Client: My target is a BolA family transcriptional regulator from Gammaproteobacteria: MLDKNIKKILEDNINEAVVEVTGDGSKYTVKIISDVFTGKSKLARHKIIYSYLNKYIQSGEIHALTIISMTKNEISDYS

My starting design is an antibody Fv: VH: EVKLLESGPGLVQPSQTLSLTCTVSGFSLTDYDRSWVRQPPGKGLEWIAAIEDSEEIQYNSALKSRLSINRDTSKSQVFLKMNSLQTEDTAIYFCTRDYFVIDDIYWGPGTMVTVSS VL: DIQMTQSPPSLSASLGDKVTITCQASQDVYMLAAWYQQKPGKAPRQLIRYMSDLELGTPSRFSGSGSGRDFSFSISNVASEDIASYYCLQILDPDTFGAGTKLEIK

Predicted complex (target, then binder):
Amino acid sequence: MLDKNIKKILEDNINEAVVEVTGDGSKYTVKIISDVFTGKSKLARHKIIYSYLNKYIQSGEIHALTIISMTKNEISDYS
Amino acid sequence: EVKLLESGPGLVQPSQTLSLTCTVSGFSLTDYDRSWVRQPPGKGLEWIAAIEDSEEIQYNSALKSRLSINRDTSKSQVFLKMNSLQTEDTAIYFCTRDYFVIDDIYWGPGTMVTVSS
Amino acid sequence: DIQMTQSPPSLSASLGDKVTITCQASQDVYMLAAWYQQKPGKAPRQLIRYMSDLELGTPSRFSGSGSGRDFSFSISNVASEDIASYYCLQILDPDTFGAGTKLEIK
Repeated sequence: MLDKNIKKILEDNINEAVVEVTGDGSKYTVKIISDVFTGKSKLARHKIIYSYLNKYIQSGEIHALTIISMTKNEISDYS
Repeated sequence: EVKLLESGPGLVQPSQTLSLTCTVSGFSLTDYDRSWVRQPPGKGLEWIAAIEDSEEIQYNSALKSRLSINRDTSKSQVFLKMNSLQTEDTAIYFCTRDYFVIDDIYWGPGTMVTVSS
Repeated sequence: DIQMTQSPPSLSASLGDKVTITCQASQDVYMLAAWYQQKPGKAPRQLIRYMSDLELGTPSRFSGSGSGRDFSFSISNVASEDIASYYCLQILDPDTFGAGTKLEIK
């Protein structure tokens, strides 16, 4: 439910993003692949993703968010 | 509740090192980023440096060679040092609770630093 | 570092006017911008985070919009308590402020 909303928001706003969301109704893990992240630090990537989800975080619907962000080139590093 | 208070020397001479302390209460330094911002008299705001909750450090690139920032979480203090002061460094220096996540943003009242012979 | 071009540097408005301040970043900052208000003799106060999200306690006559490199801040129905300097801030990495806009009421 909220996991599908998170996926849709991120895919709609982050160019060519491939997003997988898992969670327990309060704590969520977001795995996201996009070349938007090229040359950006983990902190910068987290800021971008948090900015699109801020209203869910402010409302308390998201209590905790774990972000795993990567570019297409970085996928092989996670084998 | 949440409070930030800057302390510093007030008047310093050119070429000396500025040492500023931000003392915080009402929250843990390990949970939030800390930033320093300055404002020369009659001019705009200039972000200087931050130390993140992870202890990663960011500096304004134009000032980076003269700056160091650190913290002592047991004393609830964040420190800023700036070497080789010049008169252009005269400003009010603010400590902030800077944050990329949803929580409230807080600023201290600022401390005036005058760099003059 | 990301350069922020804020305009205009000053504005003169009548009570009840709508005013708009713009910022342009030298590169894409996504939604990672905020707007600050600084009343004379006071510490700055953040009014808007993430381009358009009002901070708690920010009156609804304040608004922000935009994304990427271009974004704006508006005050509808300007009131005398809105006399202040306004600053955009990008927070992508590292943070940078715009040069500011001084709002005066005529």

How does it sit?

Consultant: All structures and binding outcomes here are computed, not measured. H: and L: mark the heavy and light chains, each numbered sequentially, and target residues have no prefix.

The Fv covers a mostly helical surface. L:Y30 lies against V36, K40 and I48, L:M31 against Y52, and L:L32 against K47 and I48. L:Y50 meets S51 and N54, L:L92 meets A44 and I48, and the L:I91 backbone hydrogen-bonds to K47. H:E52 touches L43, while H:F100, H:V101 and H:I102 together span L43, K47, Y50, I57 and Q58.

Client: Could E to S at position H:52 weaken the interaction?

Consultant: Unlikely; predicted binding stays similar. The shorter serine gives up the glutamate's contact with L43, and H:F100 also leaves L43, suggesting that this edge contributes little. The starting design remains the incumbent, the best so far and the base for further mutations.

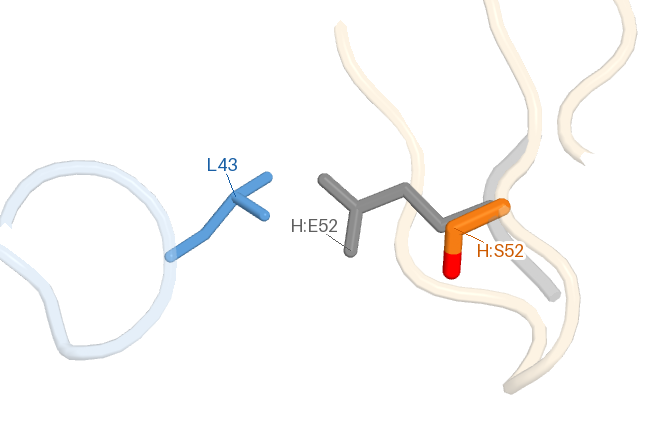
E to S at H:52 beside target L43, with the old side chain gray, the new one orange and target residues blue. Throughout, dashed lines are the polar contacts of just the one model drawn; some don't hold up in repeat predictions, and the text doesn't count them.

Client: Assess V to F at position H:101 with M to L at position L:31.

Consultant: The pair is likely to gain affinity and becomes the incumbent. L:L31 keeps the methionine's contact with Y52 and adds S51. H:F101 trades the valine's packing against Y50 and I57 for glancing contacts, while H:I102 takes up Y50. A branched leucine may fit the helix more snugly, but neither mutation is isolated.

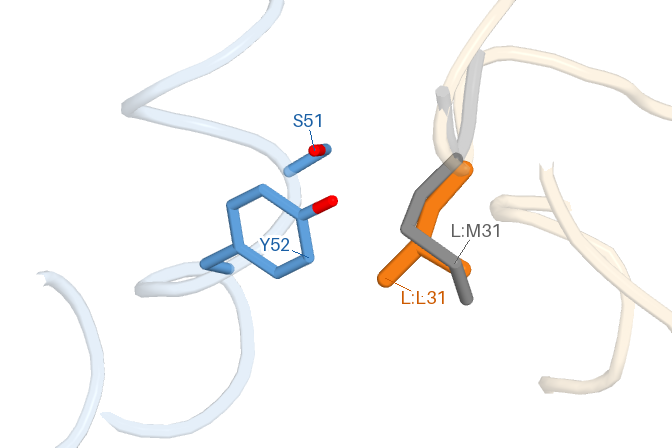
M to L at L:31, with target S51 and Y52.

Client: Is it an upgrade to combine Y to N at position L:30, L to A at L:31, L to M at L:92 and D to T at L:95?

Consultant: No, a large predicted downgrade, with no reliable placement on the target. The old residues at L:30, L:31 and L:92 cover V36, K40, A44, I48, S51 and Y52, whereas L:D95 only grazes K47. Shrinking two of those side chains plausibly strips away too much nonpolar surface.

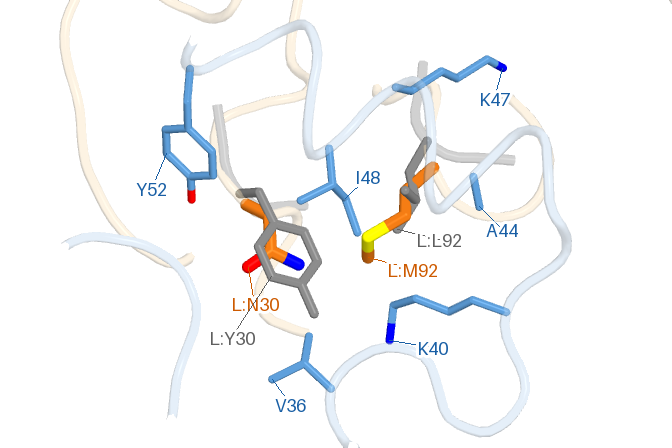
Y to N at L:30 and L to M at L:92, with target V36, K40, A44, K47, I48 and Y52.

Client: Does I to P at position L:91 make the binder stick better?

Consultant: No, predicted binding is much worse. The backbone hydrogen bond to K47 survives, but L:D93 loses its bond to S41 and the heavy-chain contacts rearrange. Proline's constrained backbone may distort the loop.

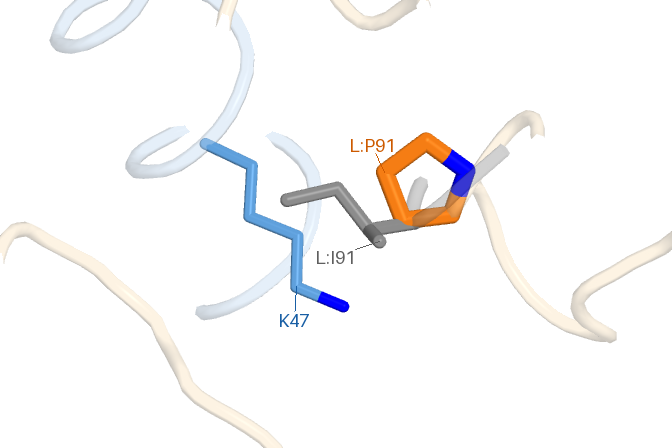
I to P at L:91, with target K47.

Client: Could L to N at position L:32 weaken the interaction?

Consultant: Unlikely; it should strengthen it, and this becomes the incumbent. Leucine rests against K47, I48 and S51. Asparagine keeps only K47 but hydrogen-bonds to its backbone, so a compact, neutral polar group seems to suit this spot. Nearby, L:Y30 shifts from V36 and K40 toward Y52.

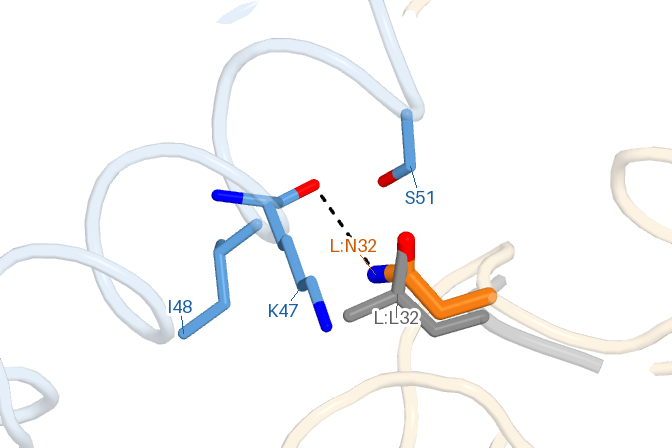
L to N at L:32, with target K47, I48 and S51.

Client: Assess F to V at position H:100, F to M at H:101, D to T at L:53 and P to K at L:94.

Consultant: Affinity probably holds, and the incumbent stays. Both heavy-chain positions lose their hold on Y50, while H:I102 gains Q58. L:53 remains marginal and L:94 makes no lasting contact. The two rings appear dispensable in this combination.

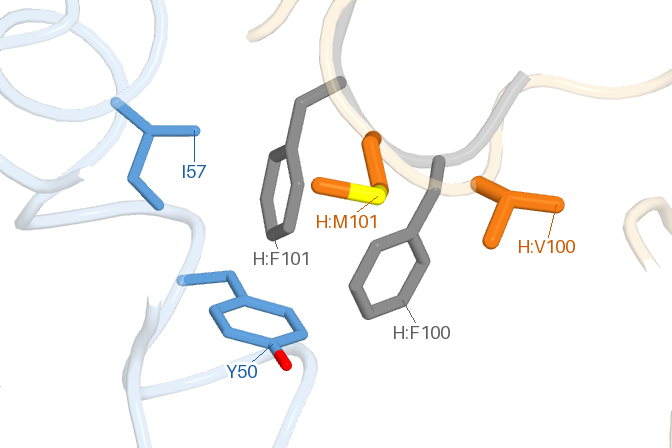
F to M at H:101 and F to V at H:100, with target Y50 and I57.

Client: Is F to I at position H:101 with N to E at position L:32 an upgrade?

Consultant: No, a steep predicted downgrade. H:I101 keeps Y50 and adds I57. L:E32 still touches K47 but swaps the bond to its backbone for one to S51. I suspect the cost of burying a longer, charged side chain, though the pair is not separated.

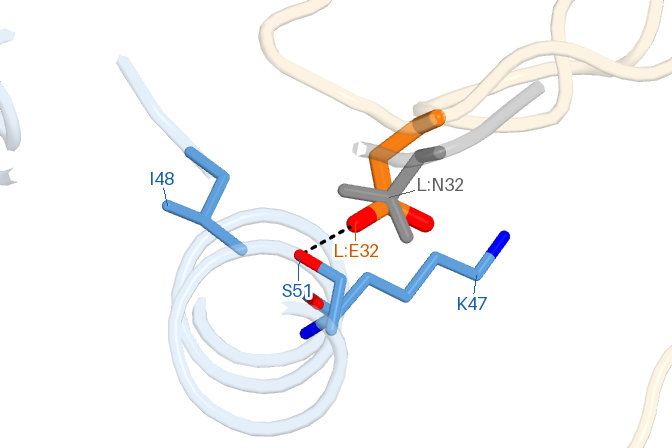
N to E at L:32, with target K47, I48 and S51.

Client: Does R to V at position L:49 improve binding?

Consultant: No, it is predicted to make binding worse. This framework arginine only brushes Q58, and valine loses even that. So faint a contact does not explain the result.

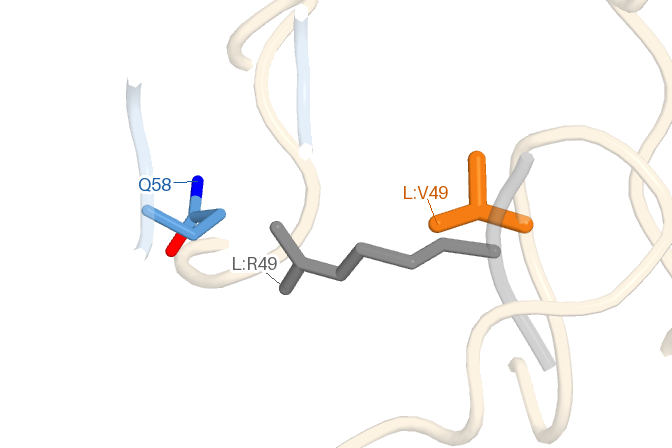
R to V at L:49, with target Q58.

Client: Could E to L at position H:52, I to K at H:57, Y to F at L:30 and P to K at L:94 weaken the interaction?

Consultant: Unlikely; they should strengthen it, and all four enter the incumbent. L:F30 keeps the tyrosine's contacts with I48 and Y52 and adds V36 and K40. H:L52 loosens contact with L43, neither lysine engages the target, and L:N32 loses its hydrogen bond. A ring without a hydroxyl may settle better into this greasy patch, although the credit belongs to the group.

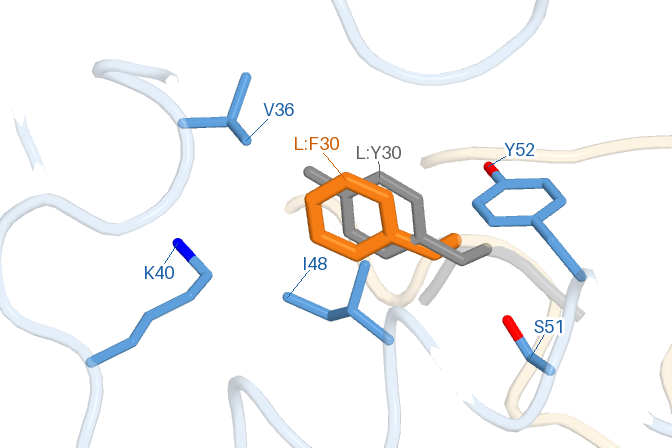
Y to F at L:30, with target V36, K40, I48, S51 and Y52.

Client: Assess F to R at position H:100, L to F at L:31, R to H at L:49 and Y to F at L:50.

Consultant: They are likely to lose a great deal of affinity. H:R100 leaves L43 and K47, L:F31 loses Y52 and only skims S51, and L:F50 keeps N54 but drops S51. L:49 stays marginal. Poorer packing around S51 and Y52 is a plausible cause.

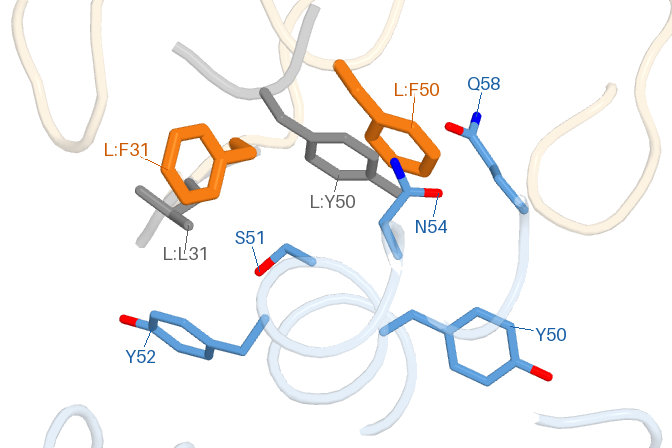
Y to F at L:50 and L to F at L:31, with target Y50, S51, Y52, N54 and Q58.

Client: Is it an upgrade to make F to V at position H:100, F to Y at L:30, L to N at L:31 and I to F at L:91?

Consultant: No, a predicted downgrade. L:Y30 gains a backbone-mediated hydrogen bond with S51 but loses Y52, L:N31 loses S51, and H:V100 disengages. L:F91 retains the backbone bond to K47. Added polarity at L:30 and L:31 may be a poor exchange for packing.

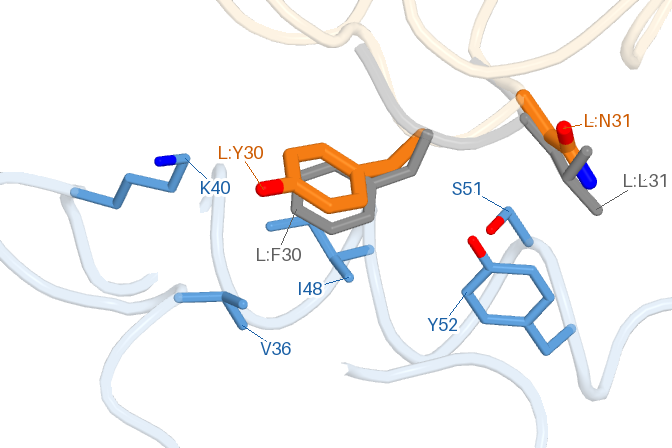
F to Y at L:30 and L to N at L:31, with target V36, K40, I48, S51 and Y52.

Client: Does the binder stick better with L to F at position H:52, E to L at H:56, F to H at L:30 and L to Q at L:31?

Consultant: No, predicted binding is worse. Both heavy-chain replacements sit more firmly against L43, and L:H30 hydrogen-bonds with S51 and Y52. However, L:H30 gives up V36 and K40, and L:Q31 gives up S51. Again, new hydrogen bonds seem not to repay lost nonpolar coverage.

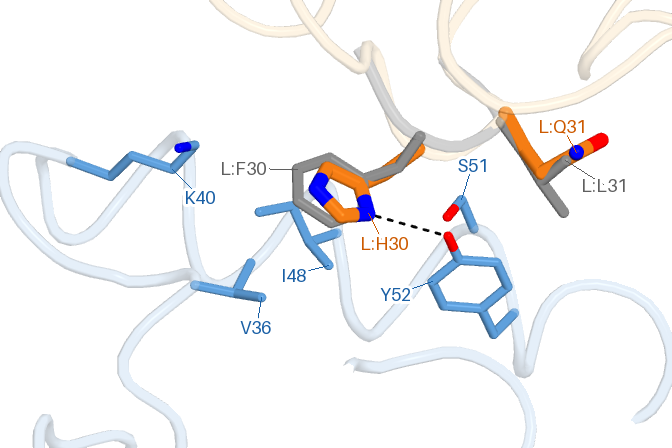
F to H at L:30 and L to Q at L:31, with target V36, K40, I48, S51 and Y52.

Client: Could S to D at position H:54, F to V at H:100, F to Y at L:30 and M to A at L:51 weaken the interaction?

Consultant: Yes, they likely weaken it. H:54 and L:51 have no stable target contact either way. H:V100 loses L43 and K47, and L:Y30 loses V36 and K40. That fits a preference for phenylalanine at L:30 without proving it.

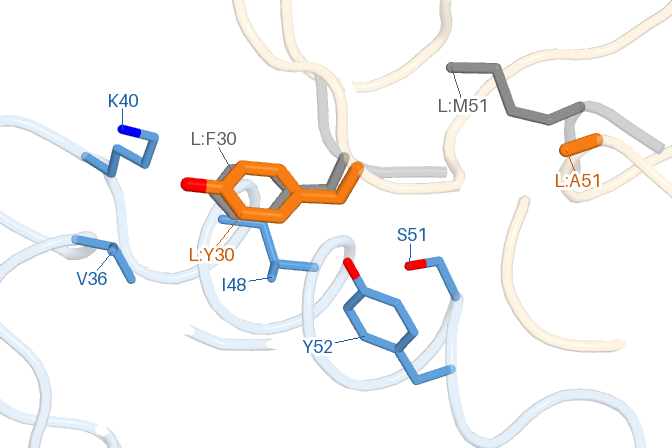
F to Y at L:30 and M to A at L:51, with target V36, K40, I48, S51 and Y52.

Client: Assess E to Q at position H:56, F to Y at L:30, Y to L at L:50 and I to T at L:91.

Consultant: They are likely to lose affinity heavily. L:Y30 again leaves V36 and K40, and H:Q56 loses a faint touch on L43. Yet L:L50 keeps S51 and N54, and L:T91 keeps the bond to K47, so the contacts hardly explain the size of the drop.

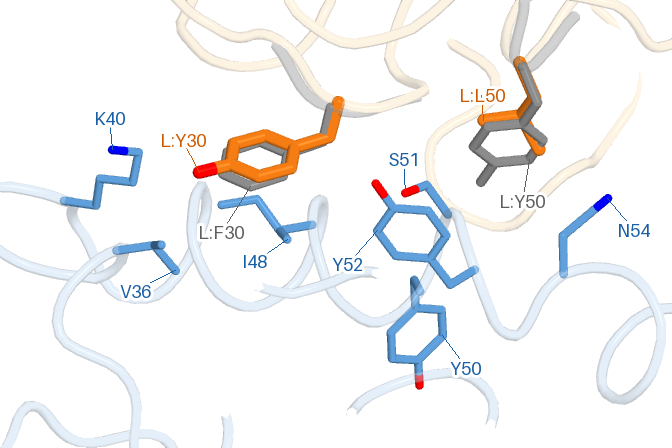
F to Y at L:30 and Y to L at L:50, with target V36, K40, I48, Y50, S51, Y52 and N54.

Client: Is F to G at position H:100 with I to F at position L:91 an upgrade?

Consultant: No, more of a predicted sidegrade, so the incumbent stays. Glycine abandons L43 and K47, while L:F91 preserves the backbone bond to K47. L:91 apparently has room for another large hydrophobic residue.

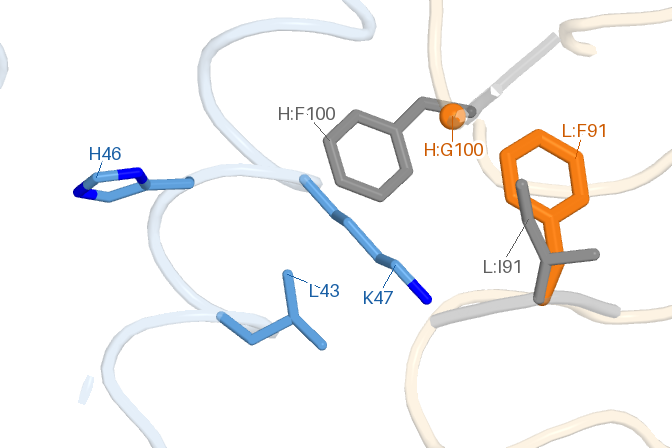
F to G at H:100 and I to F at L:91, with target L43, H46 and K47.

Client: Does F to G at position H:100 alone improve binding?

Consultant: No, predicted binding stays roughly where it is. The ring's contacts with L43 and K47 vanish, and L:N32 regains its hydrogen bond. The ring seems to add little, which points toward the accompanying mutations in the weaker designs that replace it.

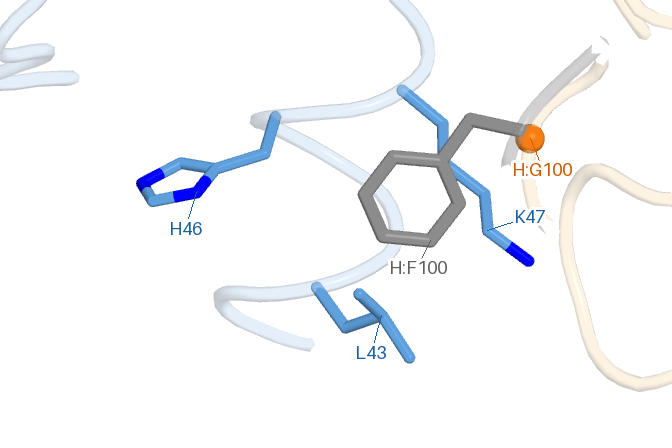
F to G at H:100, with target L43, H46 and K47.

Client: Could D to W at position H:53 weaken the interaction?

Consultant: Unlikely; it should stay similar. Neither residue holds a target contact, so the extra bulk probably has nothing to grip. The L:N32 hydrogen bond returns here too, without a clear benefit.

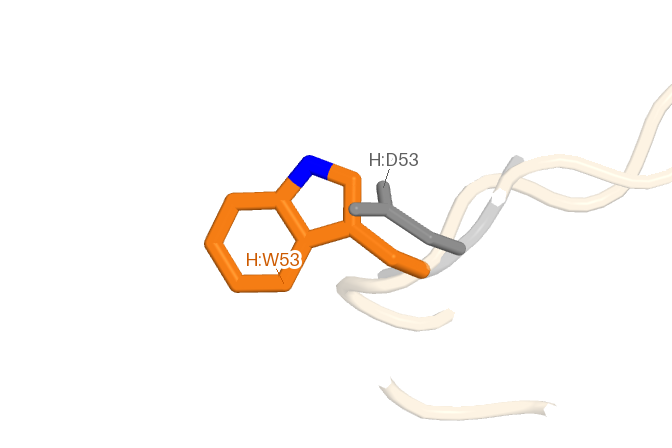
D to W at H:53, with no target residue near enough to draw.

Client: Assess L to I at position H:52, F to Y at H:100, Y to R at L:50 and L to T at L:92.

Consultant: They are likely to lose affinity. H:I52 meets L43, H:Y100 trades L43 for a hydrogen bond to the K47 backbone, and L:D93 forms a salt bridge with K40. But L:R50 loses S51 and L:T92 loses A44, and the lost packing may outweigh those gains.

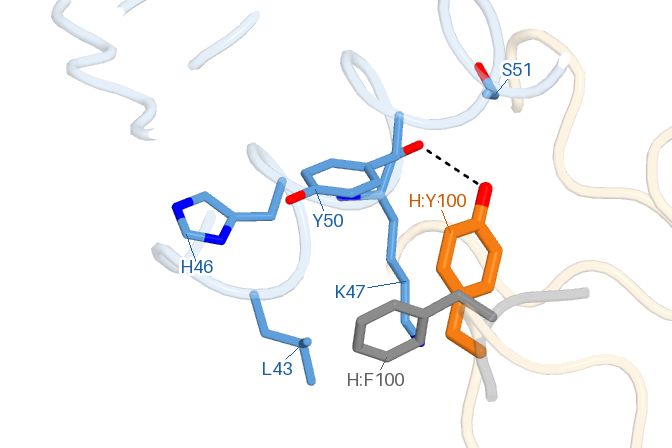
F to Y at H:100, with target L43, H46, K47, Y50 and S51.

Client: Which design is best overall?

Consultant: The incumbent carrying H:L52, H:K57, H:F101, L:F30, L:L31, L:N32 and L:K94. Its predicted binding is far better than the starting design's, with a confidently modelled interface.

Its sequence is: VH: EVKLLESGPGLVQPSQTLSLTCTVSGFSLTDYDRSWVRQPPGKGLEWIAAILDSEEKQYNSALKSRLSINRDTSKSQVFLKMNSLQTEDTAIYFCTRDYFFIDDIYWGPGTMVTVSS VL: DIQMTQSPPSLSASLGDKVTITCQASQDVFLNAAWYQQKPGKAPRQLIRYMSDLELGTPSRFSGSGSGRDFSFSISNVASEDIASYYCLQILDKDTFGAGTKLEIK

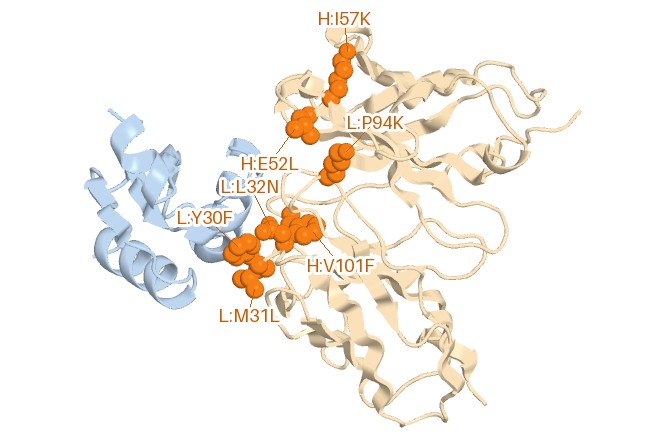
The whole final complex, with the target pale blue, the binder pale orange and side chains that differ from the start as orange spheres.

Client: What does this target want from a binder?

Consultant: The predictions favor an interface carried mainly by the light chain. They favor phenylalanine at L:30 across V36, K40, I48 and Y52, leucine at L:31 against S51 and Y52, and a small, neutral amide at L:32 beside K47. They also support keeping L:Y50 against S51 and N54, L:L92 against A44 and I48, and isoleucine or phenylalanine at L:91, whose backbone bonds to K47. Much of this rests on grouped mutations. H:I102 covers Y50, while H:52, H:53 and H:100 look tolerant.

They disfavor proline at L:91 and valine in place of L:R49 and, less certainly, glutamate at L:32 and polar replacements at L:30 and L:31. Above all, they argue against giving up close nonpolar packing for extra hydrogen bonds at those last two positions.